Client: The target is an RNA-binding S4 domain-containing protein from Cyanophyceae: MTPQDNSEKILPKTVPDTSQDSSIKLDQFLKWAGAVQTGGEAKLLIQSGEVKVNGKMETRRGRKLLEGDRISVMGERFIVKLAELKSET
The starting binder is a nanobody: QVQLVESGGGLVQAGGSLRLSCAASGSSISNYVIGWYRQAPGKQRELVAVIFSSGRTYYADSVEGRSTISSDNAKNTVYLQLSSLKPEDTAVYYCNAVADYGGDGDDGADYWGQGTQVTVSS

The predicted pose of the binder on its target:
Amino acid sequence: MTPQDNSEKILPKTVPDTSQDSSIKLDQFLKWAGAVQTGGEAKLLIQSGEVKVNGKMETRRGRKLLEGDRISVMGERFIVKLAELKSET
Amino acid sequence: QVQLVESGGGLVQAGGSLRLSCAASGSSISNYVIGWYRQAPGKQRELVAVIFSSGRTYYADSVEGRSTISSDNAKNTVYLQLSSLKPEDTAVYYCNAVADYGGDGDDGADYWGQGTQVTVSS
Repeated sequence: MTPQDNSEKILPKTVPDTSQDSSIKLDQFLKWAGAVQTGGEAKLLIQSGEVKVNGKMETRRGRKLLEGDRISVMGERFIVKLAELKSET
Repeated sequence: QVQLVESGGGLVQAGGSLRLSCAASGSSISNYVIGWYRQAPGKQRELVAVIFSSGRTYYADSVEGRSTISSDNAKNTVYLQLSSLKPEDTAVYYCNAVADYGGDGDDGADYWGQGTQVTVSS
């Protein structure tokens, strides 16, 4: 019903950022993004080499992710979007 | 704690099929994400398939369409059905369980079986 432009689809995922910290660990991101439900699932997929960051296999659960990093896992693709700092208002 | 024992390996001709079993004891498989891995001589261990505690499944590209992972909670066993086997599928197949204790699986130990050999002749 809802036709969309399918040239390339990456699901933006905005993660919480309480201040100037602009990173999130890979295993935390997979849980936050809903790609996995538990730490055990994240651990298994990351350490088995089934997760790519920016097109490259990443096996370290603690890999720090930055704004714009692209994550690929289980046929889904995400881009990391960090929340903007809101202290200016 | 969970203990894992694989079985069902053997020698099979190319194009054939095998069902591997991962029998668990000491804890219910429903509390774990279970993965099947394989390691061929001189190569790194690689993932084959995963069954999550929710029952959701995932397959590595190299075996997609040629394998099925499933569980039988009554027998506390996870199965890996391999079909259309090729000589490059020759490897020791291992099952692995990672605990799903809610949020921090890093503190849970990995549990591994001893492996079962699959040999595919051409």
Where do they meet?

Consultant: Mainly along the target's helix from Gly39 to Ser48, with nearby Thr38, Glu50, Arg61 and Met74. All three binder CDRs and some framework take part. Numbering is sequential along each chain, with no antibody scheme. Structures and outcomes alike come from computation, not experiment.

Client: Which direction does binding move with D110N?

Consultant: Downward, by prediction. Asp110 in the binder's CDR3 forms a salt bridge with target Lys43. The variant has no reliable pose, but asparagine keeps the shape and drops the charge, so the charge probably matters.

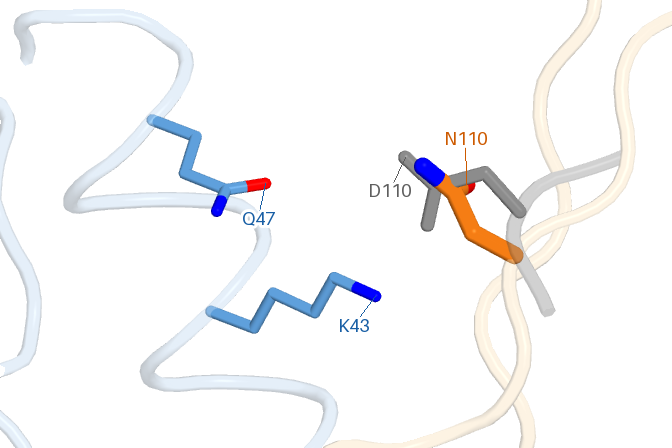
D110N near target Lys43 and Gln47, with the old side chain gray, the new one orange and target residues blue. Each close-up shows one of several predicted models, with close polar atoms joined by dashes; a bond that most other predictions lack is treated as absent in the text.

Client: Does V50W compromise recognition of the target?

Consultant: Yes, predicted recognition suffers badly. Val50 in CDR2 rests against target Leu44. No trustworthy pose emerges with tryptophan, whose rings may be too large for that spot.

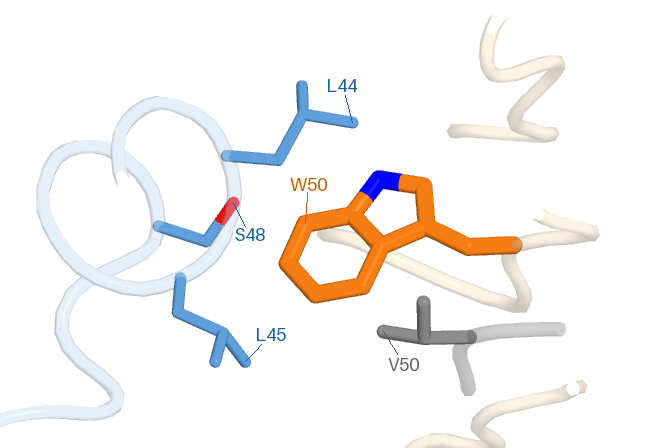
V50W with target Leu44, Leu45 and Ser48.

Client: Can you tell me whether V33Y improves or worsens binding?

Consultant: It worsens predicted binding greatly. Val33 in CDR1 nestles against target Gly40, Glu41 and Leu44. The new contacts are uncertain, but tyrosine plausibly crowds the helix.

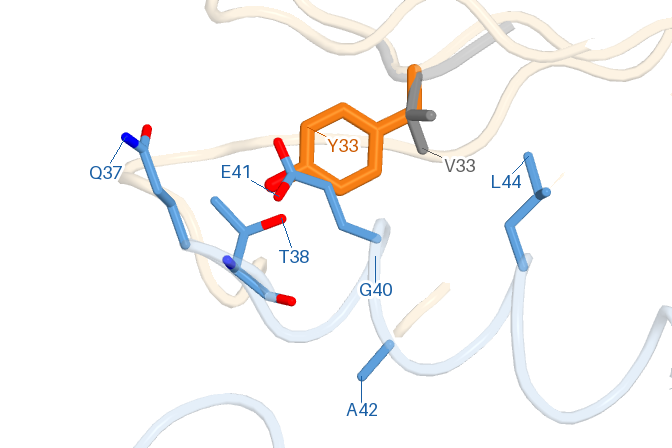
V33Y laid onto the earlier pose, with target Gly40, Glu41 and Leu44.

Client: Would R56G/D100R strengthen the binder's grip?

Consultant: No, the modelled grip weakens. Arg56 in CDR2 lies against target Met74, while Asp100 in CDR3 hydrogen-bonds to target Thr38, close to the like-charged Glu41. Arginine might seem to suit that acid, but glycine removes a packing side chain. The pose is unresolved, and neither swap can be blamed alone.

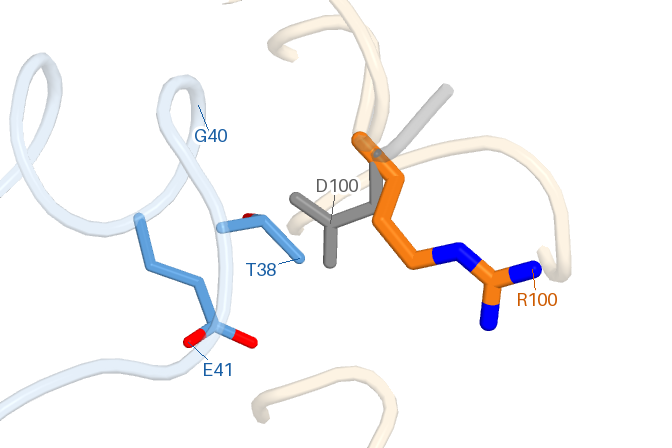
D100R with target Thr38, Gly40 and Glu41.

Client: Is D100L/D104P predicted to bind less well than the running best, still the starting design?

Consultant: No, better binding is predicted, and this becomes the running best. Leu100 sits against target Thr38 and Glu41, with backbone hydrogen bonds to Thr38 and Gly40. Asp104 only grazes target Gly39, and Pro104 has no steady contact. Binder Ser53 gains hydrogen bonds to target Glu41 and binder Tyr101 meets Thr38, though binder Tyr58 leaves target Leu45. Replacing repulsion with packing may help, but this design cannot separate the two swaps.

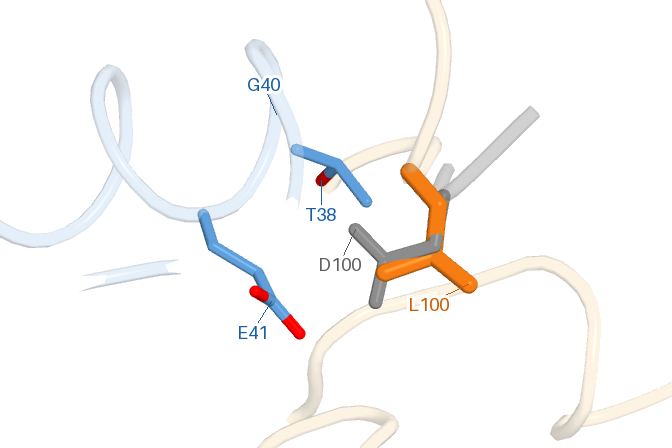
D100L with target Thr38, Gly40 and Glu41.

Client: Does A99S lose or gain affinity relative to the running best?

Consultant: Neither, in the prediction. Both alanine and serine at this CDR3 position just brush target Gly40, so the hydroxyl apparently adds little. Binder Asp107 picks up contact with target Gly39, without evident benefit.

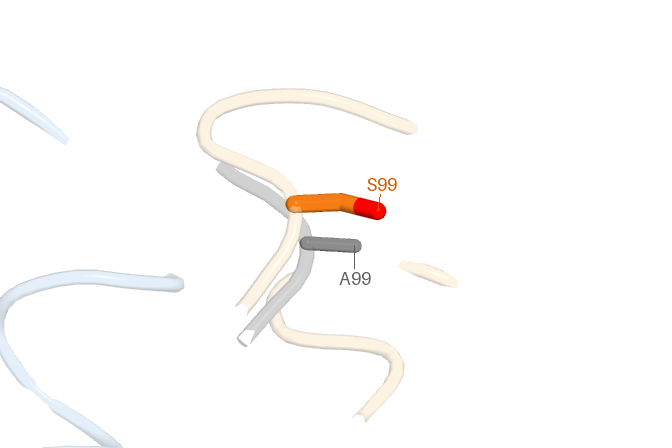
A99S, with no target residue close enough to draw.

Client: Which way does binding move with Y58V?

Consultant: Sharply downward, as computed. Tyr58 in CDR2 hydrogen-bonds to target Glu50 and lies against both it and Met74. Valine yields no dependable pose, presumably lacking the reach and the hydroxyl.

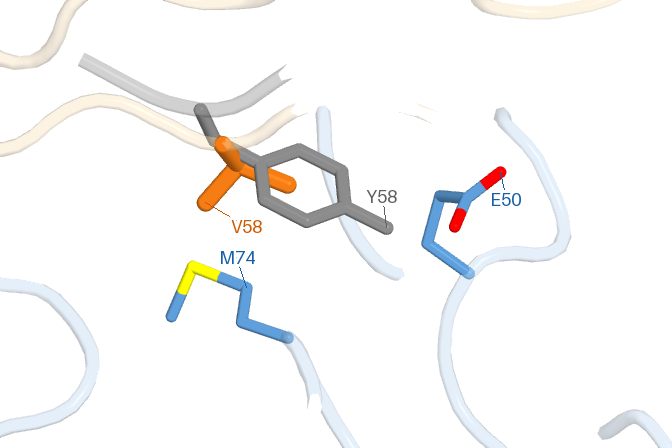
Y58V with target Glu50 and Met74.

Client: Does V33Q compromise recognition?

Consultant: Yes, severely, in the model. Binder Val33 now contacts target Glu41 and Leu44, and glutamine leaves the pose in doubt. With tyrosine also faring poorly, the position seems to prefer something compact and nonpolar.

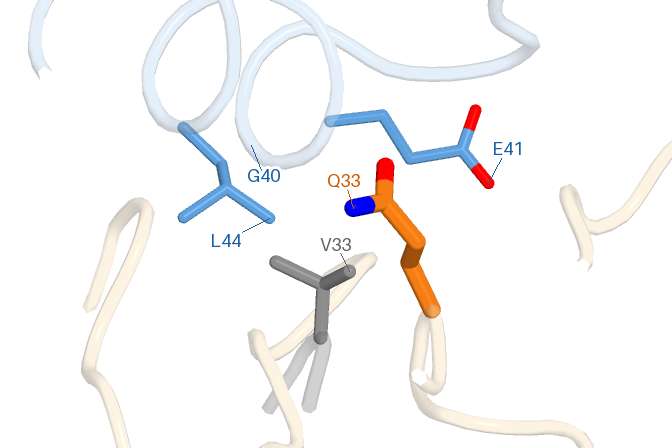
V33Q with target Gly40, Glu41 and Leu44.

Client: Does R56Y improve or worsen binding?

Consultant: It worsens predicted binding markedly, and the variant cannot be placed with confidence. Binder Arg56 contacts only target Met74, which tyrosine could in principle pack against too, so the contacts don't explain the size of the loss.

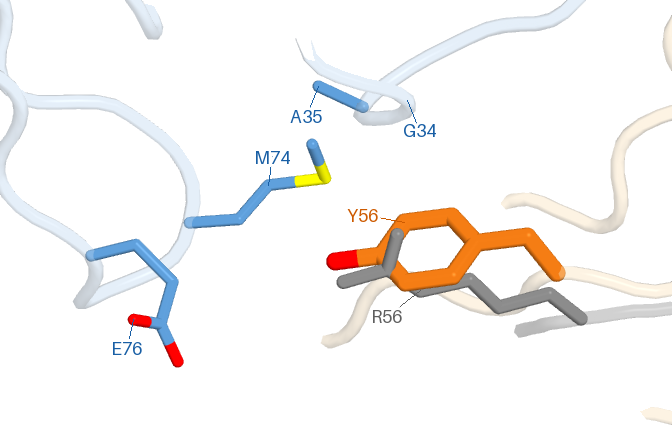
R56Y with target Ala35, Met74 and Glu76.

Client: Would F52I strengthen the grip?

Consultant: No, the expected grip is far weaker. Phe52 in CDR2 spans target Glu41, Leu45 and Met74. Isoleucine gives no settled pose; although hydrophobic, it probably cannot cover what a flat ring does.

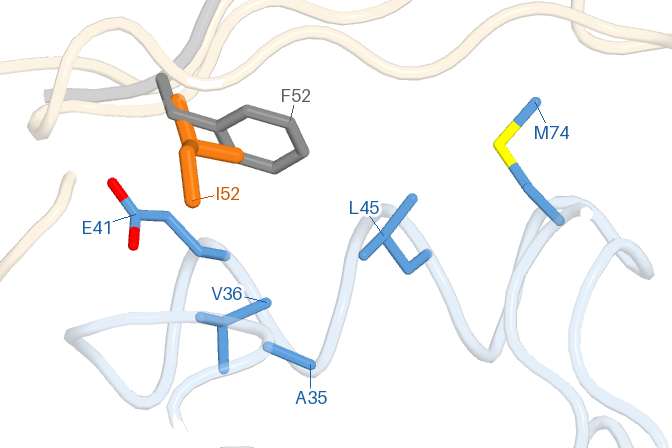
F52I with target Glu41, Leu45 and Met74.

Client: Is the F52K variant expected to bind less well than the running best?

Consultant: Yes, much weaker binding is predicted. Lysine could conceivably pair with target Glu41, but no convincing pose appears. Like isoleucine, it gives up the ring over target Leu45 and Met74, the likely common cause.

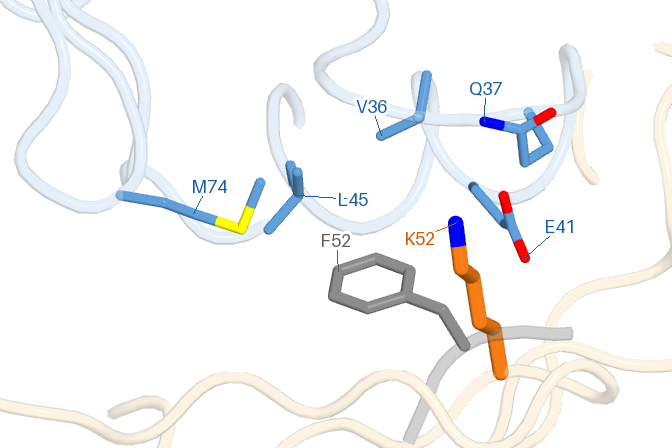
F52K laid onto the earlier pose, with target Glu41, Leu45 and Met74.

Client: Does S54L lose or gain affinity?

Consultant: Predicted affinity is about unchanged. Ser54 in CDR2 skims target Glu41, whereas leucine leans on target Gln37. Packing against that polar loop residue seems to be worth little.

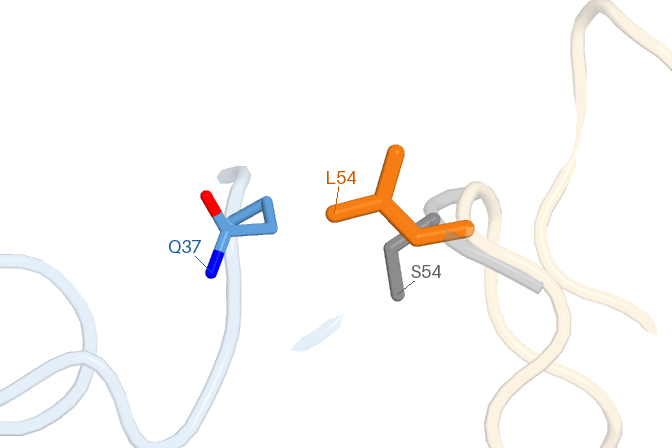
S54L with target Gln37.

Client: Which direction does binding move with L100D?

Consultant: Downward, the prediction says. The restored aspartate still touches target Thr38 but loses leucine's packing on Glu41 and both backbone hydrogen bonds. Binder Ser53 loses its backbone bond to Glu41 and binder Tyr101 leaves Thr38, though binder Val33 regains target Gly40. Since Pro104 stays in place, this shows that Leu100 itself contributes.

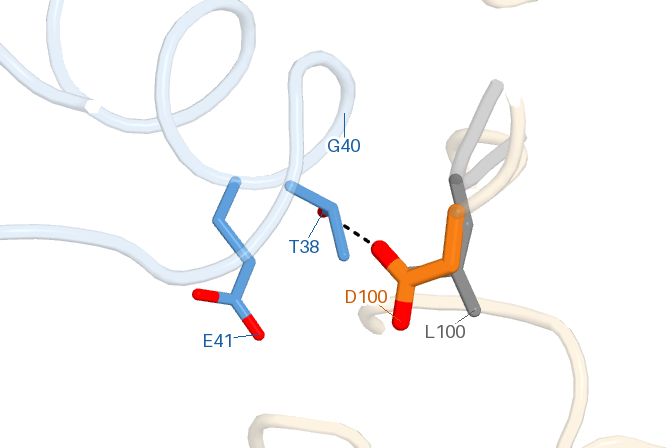
L100D with target Thr38, Gly40 and Glu41.

Client: Does R56Q/Y58R compromise recognition?

Consultant: Yes, modelled recognition falls steeply. The design replaces two binder side chains that lie on target Met74, including the tyrosine bonded to target Glu50. Arginine might pair with that acid, but no credible pose supports this, and either swap could be responsible.

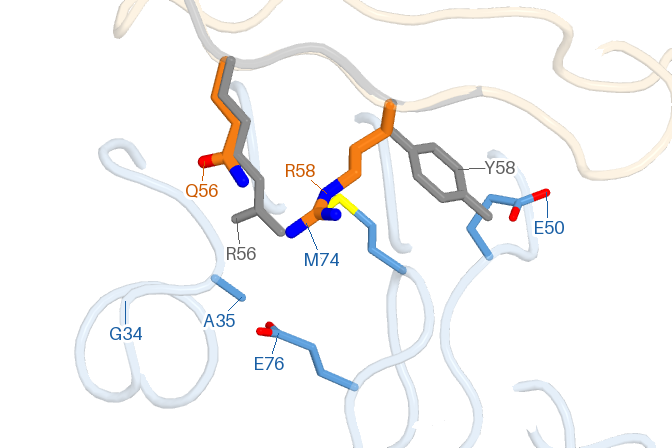
R56Q/Y58R laid onto the earlier pose, with target Glu50, Met74 and Glu76.

Client: Can you tell me whether V33T/L100H improves or worsens binding?

Consultant: It worsens computed binding considerably, leaving the pose undetermined. Binder Val33 and Leu100 both pack against target Glu41, and both become more polar. That may spoil the packing, though the separate effects are unknown.

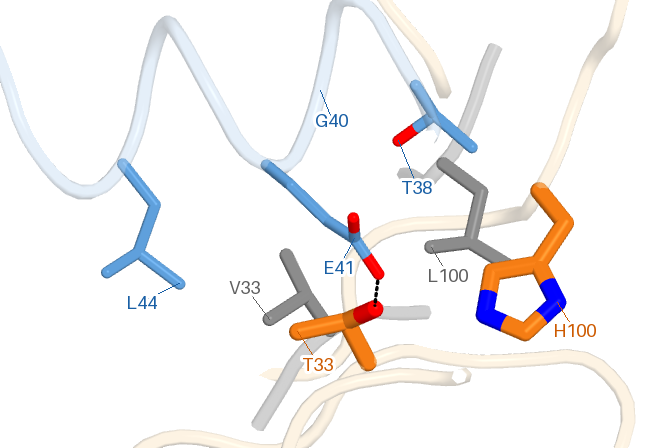
V33T/L100H with target Thr38, Gly40, Glu41 and Leu44.

Client: Would G108Y strengthen the grip?

Consultant: Yes, it strengthens predicted binding greatly and becomes the running best. Gly108 in CDR3 hardly reaches target Lys43. Tyrosine lies across target Gly39, Gly40, Lys43 and Arg61, with a backbone hydrogen bond to Lys43. Binder Ser53 also gains a hydrogen bond to target Gln37, and binder Asp106 a backbone one to Arg61. The ring probably fills open space above the glycines, alongside the long stems of the basic residues.

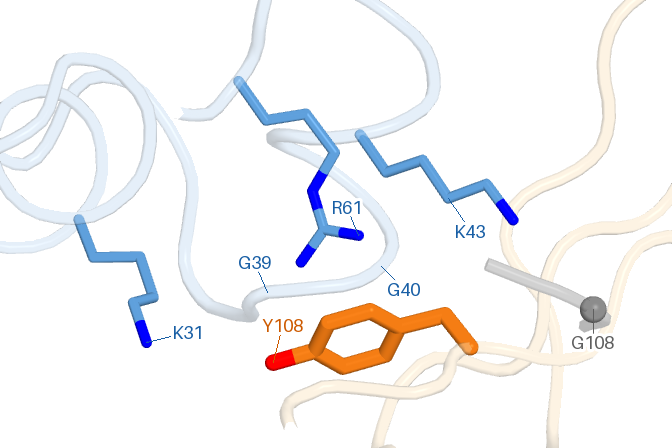
G108Y, with the old binder laid onto the new pose, beside target Gly39, Gly40, Lys43 and Arg61.

Client: Would D106E be predicted to bind less well than the running best?

Consultant: No, comparable binding is expected, so Asp106 stays. Either acid at this CDR3 position makes a backbone hydrogen bond to target Arg61 and sits near the like-charged target Asp27. Glutamate adds a salt bridge to Arg61, perhaps offset by that repulsion or by its extra flexibility.

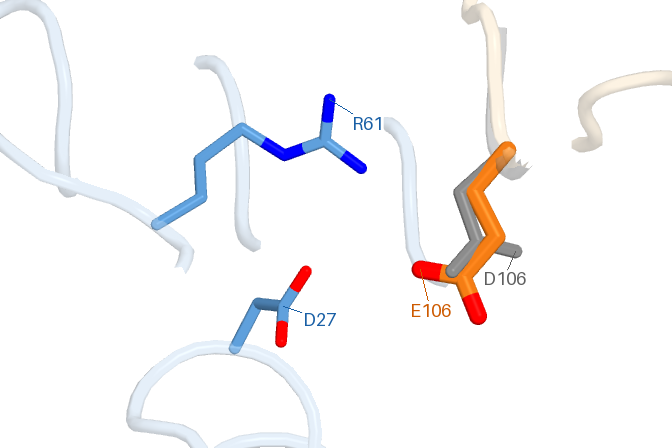
D106E with target Asp27 and Arg61.

Client: Which design is best overall?

Consultant: The one carrying D100L/D104P/G108Y, predicted to bind far better than the start, with a confidently modelled interface: QVQLVESGGGLVQAGGSLRLSCAASGSSISNYVIGWYRQAPGKQRELVAVIFSSGRTYYADSVEGRSTISSDNAKNTVYLQLSSLKPEDTAVYYCNAVALYGGPGDDYADYWGQGTQVTVSS

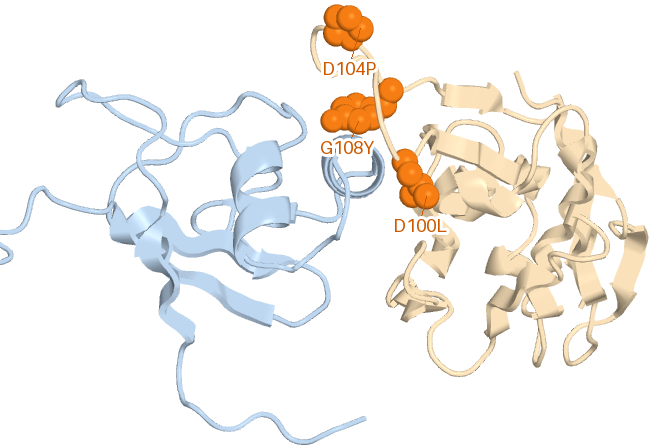
The final complex, target pale blue and binder pale orange, with side chains that differ from the start as orange spheres.

Client: What does this target want from a binder?

Consultant: The predictions favor close packing along its helix: compact valines at binder positions 33 and 50 against target Leu44, the Phe52 ring over target Leu45 and Met74, and Arg56 and Tyr58 beside Met74, with the tyrosine bonded to target Glu50. In CDR3 they favor leucine at 100 against target Thr38 and Glu41, tyrosine at 108 over the target's Gly39 and Gly40, and an acid at 110 for target Lys43.

They disfavor bulk at binder positions 33 and 50, losing the rings at 52 or 58, replacing Arg56, and aspartate at 100. Binder positions 54, 99 and 106 tolerate the swaps tried, but their extra contacts bring no predicted gain.